Client: The target is a TetR family transcriptional regulator C-terminal domain-containing protein from Nocardia: MRERYRIGVEGFSASLRDMRDAGRLPAHVDPAAAAVTLFALADGLQSRWLIDPSFDMTAQLERYRGNLIR

The starting antibody Fv, numbered sequentially along each chain, is: VH: EVQLQQSGAELVRPGASVKLSCKASGYTFTGYYMHWVKQTPVHGLEWIGAINPYDGYTVYNQKFKGKATLTADISSTTAYMELRSLTSEDSAVYFCISFDDDGDREYWGQGTTLTVSS VL: DIVMTQSPSSLAVSAGEKVTLSCKSSQSLFLSFFDINALAWYQQKPGLSPTLLIYWASTRASGVPDRFTGSGSGTDFTLTITSVQAEDLAVYYCKQEQGRSTFGGGTKLEIK

This is the structural model for those sequences.
């Protein structure tokens, strides 16, 4: 695993833990798992973008991120 | 339609405990945290804490640790707040709050008035 | 704890006037991973439960009239009510949602 991914995953996981402690996550969201999932989604979307650059990977990531807090 | 139906007004003596209830319907009870808020004329709105009904995880405002205990009963879709060692400073209106399944709206119960009097 | 300071504590205006309410936090409410400010505004009319007006500093909750506008970022936030109406008589609260939530002290709005 590249060090930049590890730092990003931990940073997002920490932010999600803050939202959990605010009661702003959906009840089933685990902060560590959600952070890993977001970064895996970003990797997968980038691979699709390389095949089809018309694919809007930003919209997909923003949708997933937006569903993680209230 | 989302509804949060709170238990009725309480008149209690200092030193007693009380358990307030919040019956939820119209959404997935285990899908969202249930929040509790205290309202007094002096302090306005104060967040007490929240409970995750899915796994029982709780978070509290430090001011209310030791005063409030949050629980939830999945089978009855009811959240509870127990307030212990009551004093006149606990006299307030207490609200429960949750969210709908779409996440675009926030629902407040009607409030429960607690009066602590000698 | 993040301290939320609202001003003014109260005001009275005539119907049709523009009102600007201030909310300031003791630390930044910007959540960089979500690109939002974790600030909400609530309206409480006399005798009723509070209702959500604005979340993420500037997004109107469902059913909230266009005359209510939230703005600001970081530590300084504003609720603007254009063309105030009689039914806007209420106490307005801000709340931070970055961590364990805290409310401002509220602003009481009266209509003359």
């Amino acid at each position: 695993m590249r060090e930049r991914y590890r730092i990003g995953v931990e940073g997002f996981s920490a932010s999600l833990r803050d939202m959990r402690d605010a009661g702003r996550l959906p009840a089933h969201v685990d902060p560590a798992a959600a952070a890993v999932t977001l970064f895996a989604l970003a990797d997968g979307l980038q691979s699709r973008w390389l095949i089809d650059p018309s694919f809007d990977m930003t919209a997909q990531l923003e949708r997933y991120r937006g569903n993680l807090i209230r | 339609e989302v509804q949060l139906q709170q238990s009725g007004a309480e008149l209690v003596r200092p030193g007693a405990s009380v358990k307030l209830s919040c019956k939820a319907s119209g959404y997935t009870f285990t899908g969202y945290y249930m929040h509790w808020v205290k309202q007094t004329p002096v302090h306005g709105l104060e967040w007490i804490g929240a409970i995750n009904p899915y796994d029982g995880y709780t978070v509290y405002n430090q001011k209310f640790k030791g005063k409030a205990t949050l629980t939830a009963d999945i089978s009855s879709t009811t959240a509870y707040m127990e307030l212990r060692s009551l004093t006149s400073e606990d006299s307030a209106v207490y609200f429960c709050i949750s969210f709908d399944d779409d996440g675009d709206r926030e629902y407040w119960g009607q409030g429960t008035t607690l009066t602590v009097s000698s | 704890d993040i301290v939320m300071t609202q001003s003014p504590s109260s005001l009275a205006v005539s119907a049709g006037e523009k009102v600007t309410l201030s909310c300031k936090s003791s630390q930044s409410l910007f959540l960089s991973f979500f690109d939002i400010n974790a600030l909400a505004w609530y309206q409480q009319k006399p005798g009723l439960s509070p209702t959500l007006l604005i979340y993420w500093a500037s997004t109107r909750a469902s059913g909230v009239p266009d005359r209510f506008t939230g703005s600001g970022s970081g530590t300084d936030f504003t609720l603007t009510i254009t063309s105030v109406q009689a039914e806007d008589l209420a106490v307005y609260y801000c709340k931070q949602e970055q961590g364990r939530s805290t409310f401002g002290g509220g602003t009481k709005l009266e209509i003359k």

Consultant: All structures and binding outcomes here are computed predictions, not measurements.

Client: Do heavy-chain G to L at position 31 and Y to L at position 57, with light-chain Y to F at position 55, make this binder stickier?

Consultant: No, it is predicted to be far less sticky. Originally, heavy-chain G31 and Y57 hydrogen-bond to target A27 and D21, while light-chain Y55 rests against target R70. The variant has no reliable placement, so the cause is unclear.

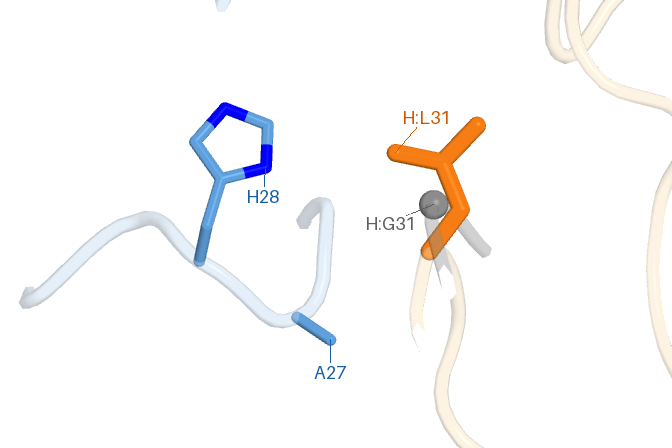
Heavy-chain G to L at position 31 near target A27 and H28, with the old residue gray, the new orange and the target blue. The close-ups each come from a single predicted structure, whose polar contacts are dashed; the text goes by what most predictions agree on, which may be fewer bonds.

Client: Do light-chain Y to E at position 55 and K to E at position 95 weaken binding?

Consultant: Yes, predicted binding drops sharply. Y55 meets target R70 and K95 sits near the like-charged target R24, so acids look suitable, but no dependable arrangement emerges. The starting design remains the reference.

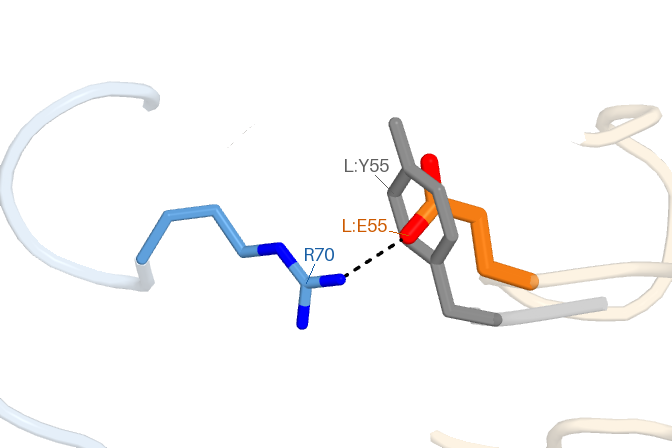
Light-chain Y to E at position 55 near target R70.

Client: My colleague thinks heavy-chain G to P at position 31 and N to L at position 52 impair binding. Is that true?

Consultant: Yes, the prediction agrees. Both original residues hydrogen-bond to the target A27 backbone. Proline lacks a backbone NH and leucine a polar side chain, which may matter, though the new geometry is uncertain.

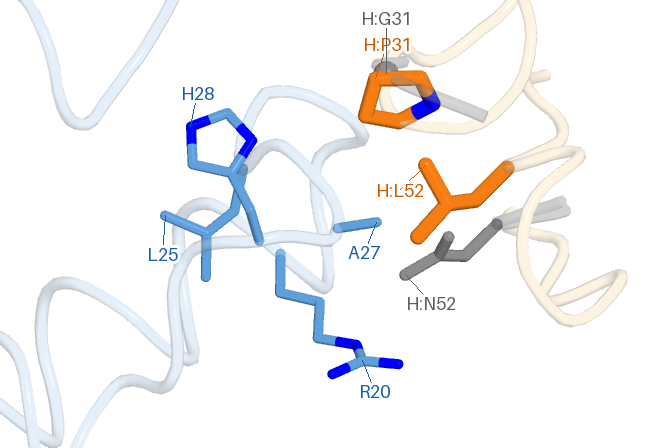
Heavy-chain G to P at position 31 and N to L at position 52 near target A27 and H28.

Client: What do heavy-chain H to L at position 35 and G to L at position 103 do to affinity?

Consultant: They raise predicted affinity, giving a new reference. Position 35 gives up its hydrogen bond to target G23, while 103 trades a backbone hydrogen bond for packing against target R70, whose long side chain may suit leucine. Light-chain G99 also gains a backbone bond to target D18. Neither edit can take sole credit.

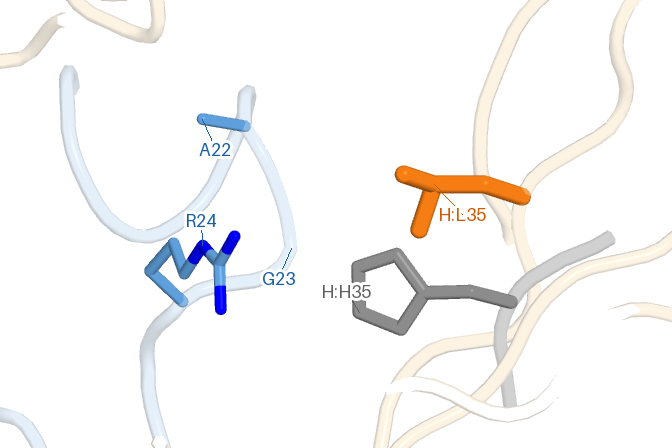
Heavy-chain H to L at position 35 near target A22, G23 and R24.

Client: Are heavy-chain N to D at position 52 and F to Y at position 99 predicted to strengthen binding?

Consultant: No, modelled binding is much weaker, without a trustworthy structure. N52 bonds to the target A27 backbone, and F99 lies against target G23 and R24. The added charge or hydroxyl may fit poorly.

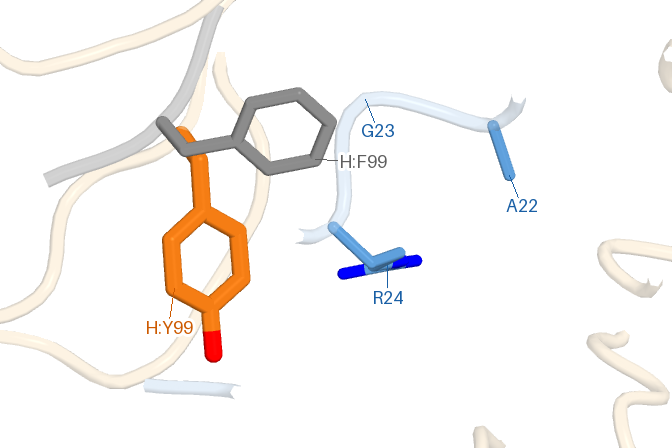
Heavy-chain F to Y at position 99, overlaid on the earlier pose, near target G23 and R24.

Client: Do heavy-chain Y to L at position 57 and light-chain F to Y at position 34 make it stickier?

Consultant: No, far less sticky in the prediction, which cannot place the variant reliably. Leucine cannot reproduce Y57's hydrogen bonds to target R20 and D21. F34 occupies a largely greasy patch including target F12, L16 and I69, where a hydroxyl may be unwelcome.

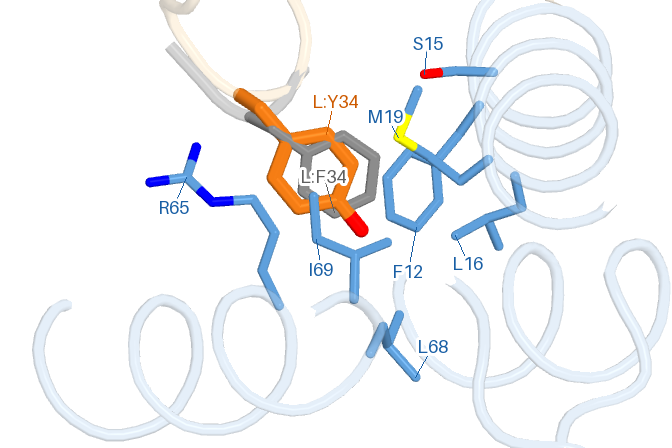
Light-chain F to Y at position 34 near target F12, L16 and I69.

Client: Do light-chain F to D at position 33 and Q to R at position 98 weaken binding?

Consultant: No, they strengthen predicted binding, and both join the reference. D33 loses contact with target G11 but keeps F12 and S15, adding a hydrogen bond to that serine. Where Q98 only grazes target D18, R98 forms a salt bridge. Either polar pairing could contribute.

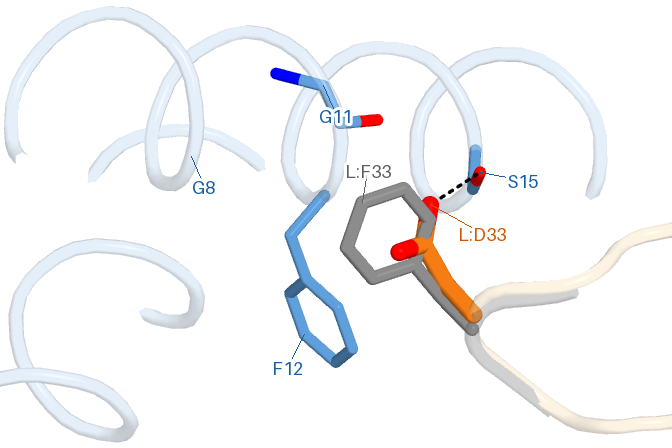
Light-chain F to D at position 33 near target G11, F12 and S15.

Client: My colleague expects poorer binding from heavy-chain Y to S at position 33 and Y to L at position 54, with light-chain I to T at position 36. Your opinion?

Consultant: Predicted binding is indeed poorer. Heavy-chain L54 keeps target H28 and adds A27, but S33 loses the tyrosine's hold on target R20, G23 and L25, and light-chain T36 loses target M19. The smaller side chains probably fall short.

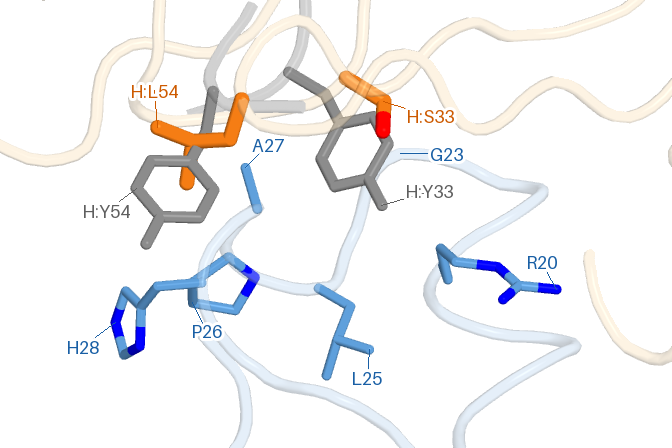
Heavy-chain Y to S at position 33 and Y to L at position 54 near target R20, L25 and H28.

Client: How does affinity respond to heavy-chain Y to D at position 57 and E to I at position 106, with light-chain G to L at position 99?

Consultant: Computed affinity falls steeply, and no credible complex emerges. In the reference, Y57 bonds to target R20 and D21, E106 to target R24, and G99 to the target D18 backbone. Isoleucine cannot keep E106's salt bridge, and aspartate might repel target D21.

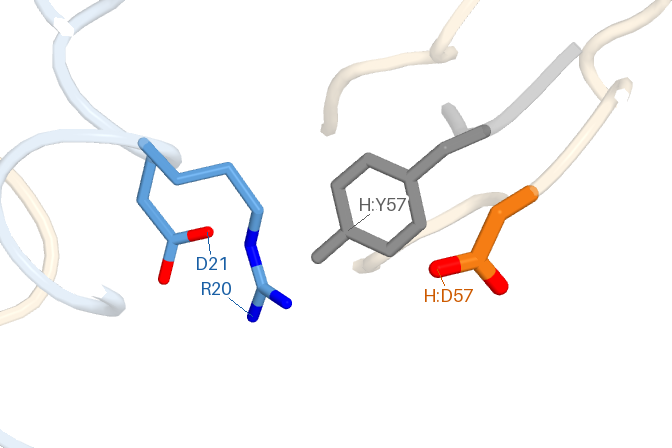
Heavy-chain Y to D at position 57 near target R20 and D21.

Client: Is stronger binding predicted for heavy-chain Y to N at position 32, Y to R at position 54 and F to Q at position 99?

Consultant: Yes, it appears stronger in the model and becomes the reference. Q99 hydrogen-bonds to target R24 instead of simply leaning on it, plausibly a better match for arginine. R54 reaches target A27 as well as H28, while position 32 still only brushes A27. This round does not separate their contributions.

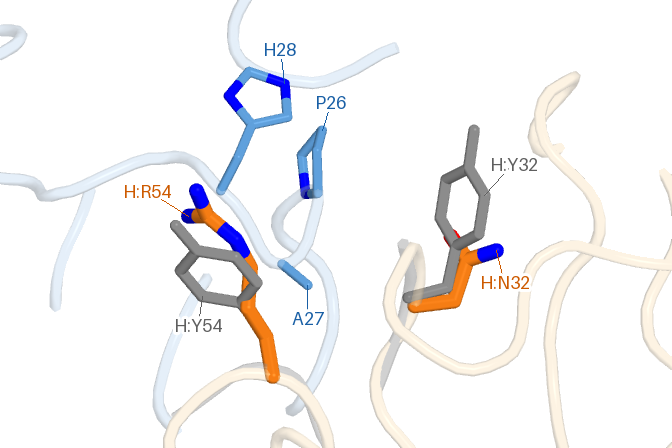
Heavy-chain Y to R at position 54 and Y to N at position 32 near target P26, A27 and H28.

Client: Do heavy-chain Y to M at position 33 and Y to H at position 57 make it stickier?

Consultant: No, it is modelled as much less sticky. M33 keeps target R20 but exchanges G23 and L25 for A27, and H57 loses the hydrogen bonds to target R20 and D21. Histidine may lack tyrosine's reach.

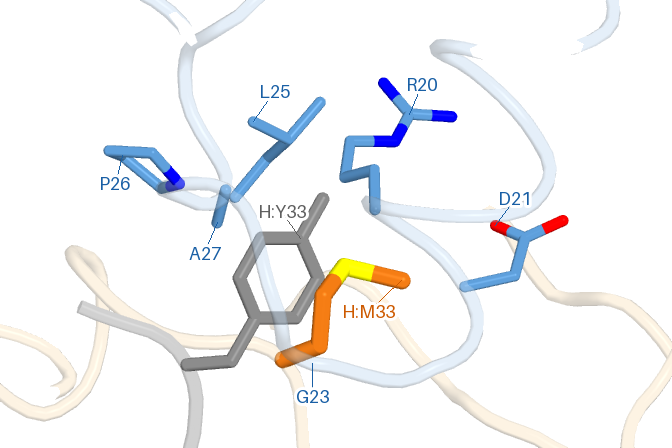
Heavy-chain Y to M at position 33 near target R20, G23, L25 and A27.

Client: Do heavy-chain N to A at position 32, Y to I at position 57 and L to T at position 103 weaken binding?

Consultant: Yes, greatly, by prediction. Position 32 stays peripheral, but I57 lets go of target R20 and D21, and T103 of target R70. Those losses probably outweigh the packing gained elsewhere.

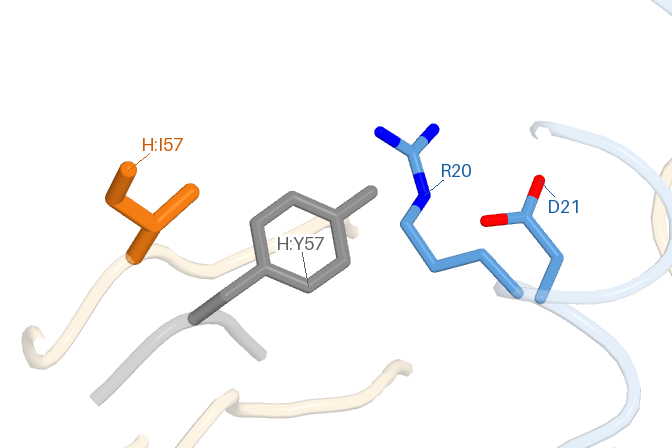
Heavy-chain Y to I at position 57 near target R20 and D21.

Client: Is binding poorer, as my colleague suspects, with heavy-chain N to Y at position 32 and light-chain K to E at position 95?

Consultant: Yes, it is predicted to be far poorer. Position 32 still skims target A27, and E95 replaces a like-charge pairing with a salt bridge to target R24. However, heavy-chain Q99 loses its bond to that arginine, and some light-chain packing disappears. These contacts hardly explain so large a drop.

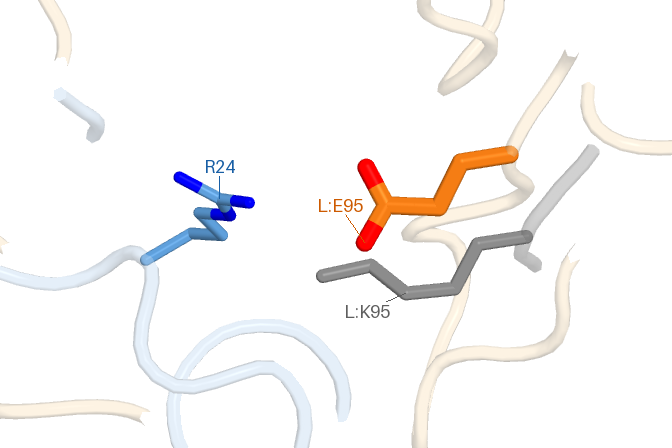
Light-chain K to E at position 95 near target R24.

Client: What happens to affinity with heavy-chain Y to T at position 33 and L to F at position 103, plus light-chain L to I at position 31?

Consultant: Predicted affinity falls. F103 adds target L25 and P26, but T33 loosens from target R20, G23 and L25, and I31 from target M19. Light-chain R98 also loses its salt bridge, so the larger ring apparently cannot compensate.

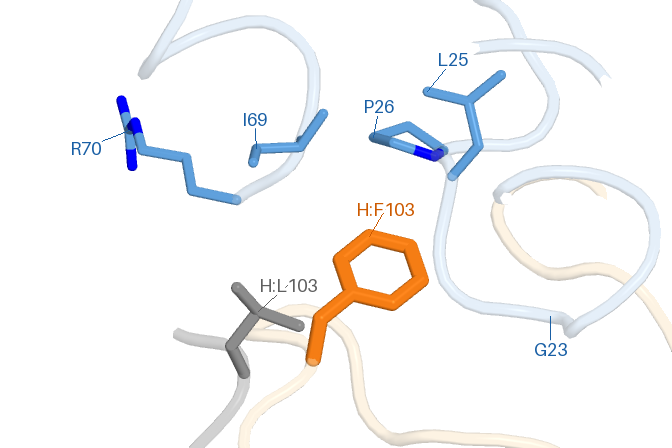
Heavy-chain L to F at position 103 near target L25, P26 and R70.

Client: Are heavy-chain A to Y at position 50 and light-chain R to K at position 98 predicted to strengthen binding?

Consultant: No, computed binding is much weaker. Unlike the scarcely engaged alanine, Y50 presses on target R20 and D21, but heavy-chain Y33 loses target G23 and L25, perhaps through crowding. K98, though still positive, loses the salt bridge to target D18.

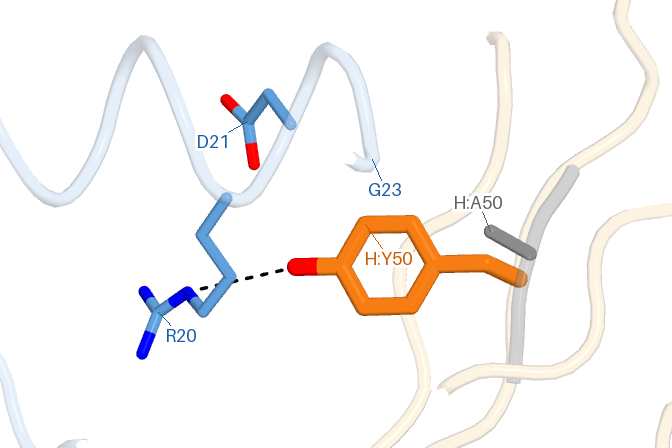
Heavy-chain A to Y at position 50 near target R20, D21 and G23.

Client: Do heavy-chain L to F at position 103 and light-chain W to V at position 56 make it stickier?

Consultant: No, it is expected to be less sticky. F103 keeps target R70, but valine seems too small to replace tryptophan against target I69. Heavy-chain Q99 also loses its hydrogen bond.

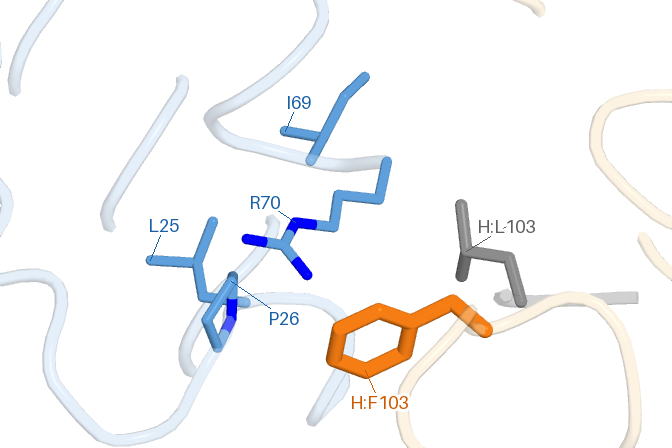
Heavy-chain L to F at position 103 near target I69 and R70.

Client: Do heavy-chain G to H at position 31 and A to P at position 50, with light-chain F to K at position 34, weaken binding?

Consultant: Yes, severely in the model, and the binder sits differently. K34 leaves phenylalanine's greasy patch, probably a poor home for a charge, and bonds to the target G66 and I69 backbones. H31 swaps the backbone bond to target A27 for contact with H28, and P50 loses alanine's faint touch on target G23.

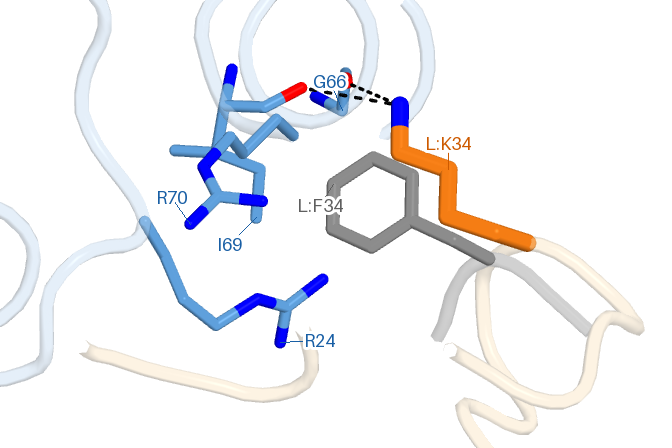
Light-chain F to K at position 34 near target G66, I69 and R70, with the old binder overlaid on the new pose.

Client: My colleague thinks heavy-chain L to H at position 35 and light-chain D to F at position 33 reduce binding. Do you agree?

Consultant: Yes, predicted binding declines with these starting residues restored. H35 regains its bond to target G23, while F33 regains target G11 but loses the bond to S15. Packing on target L25 and M19 also thins, which may contribute.

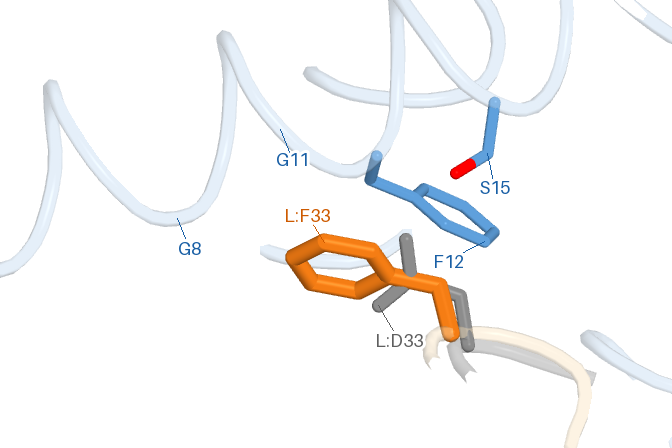
Light-chain D to F at position 33 near target G11, F12 and S15.

Client: Which design comes out best?

Consultant: The reference from round ten: VH: EVQLQQSGAELVRPGASVKLSCKASGYTFTGNYMLWVKQTPVHGLEWIGAINPRDGYTVYNQKFKGKATLTADISSTTAYMELRSLTSEDSAVYFCISQDDDLDREYWGQGTTLTVSS VL: DIVMTQSPSSLAVSAGEKVTLSCKSSQSLFLSDFDINALAWYQQKPGLSPTLLIYWASTRASGVPDRFTGSGSGTDFTLTITSVQAEDLAVYYCKQERGRSTFGGGTKLEIK

It carries heavy-chain N32, L35, R54, Q99 and L103, with light-chain D33 and R98. It is predicted to bind far better than the start, with moderate confidence in its interface.

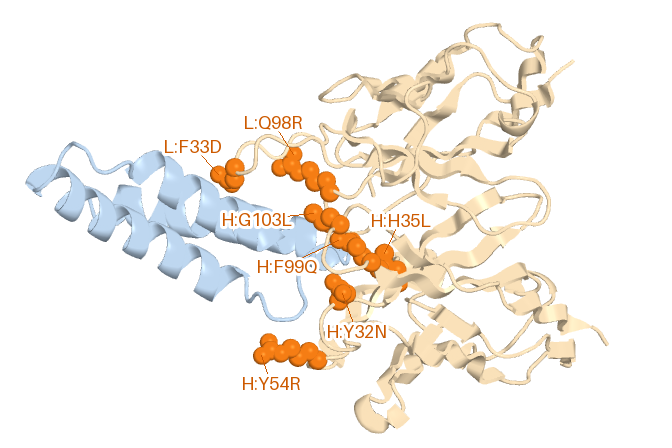
The final complex, with the target pale blue, the binder pale orange and side chains that differ from the start as orange spheres.

Client: What does this target want from a binder?

Consultant: The predictions favor aromatic anchors: heavy-chain Y33 against target R20, G23 and L25, heavy-chain Y57 bonding to target R20 and D21, light-chain F34 in the patch around target F12 and L16, and light-chain W56 on target I69. Heavy-chain L103 adds nonpolar packing on target R70.

They also favor polar partners: heavy-chain Q99 and E106 and light-chain E97 for target R24, light-chain R98 for target D18, light-chain D33 for target S15, and heavy-chain G31 and N52 for the target A27 backbone.

They discourage shrinking the anchors, adding polarity at light-chain 34, or assuming another acid beside target R24 helps. Since every round combines edits, each single-position preference remains an inference.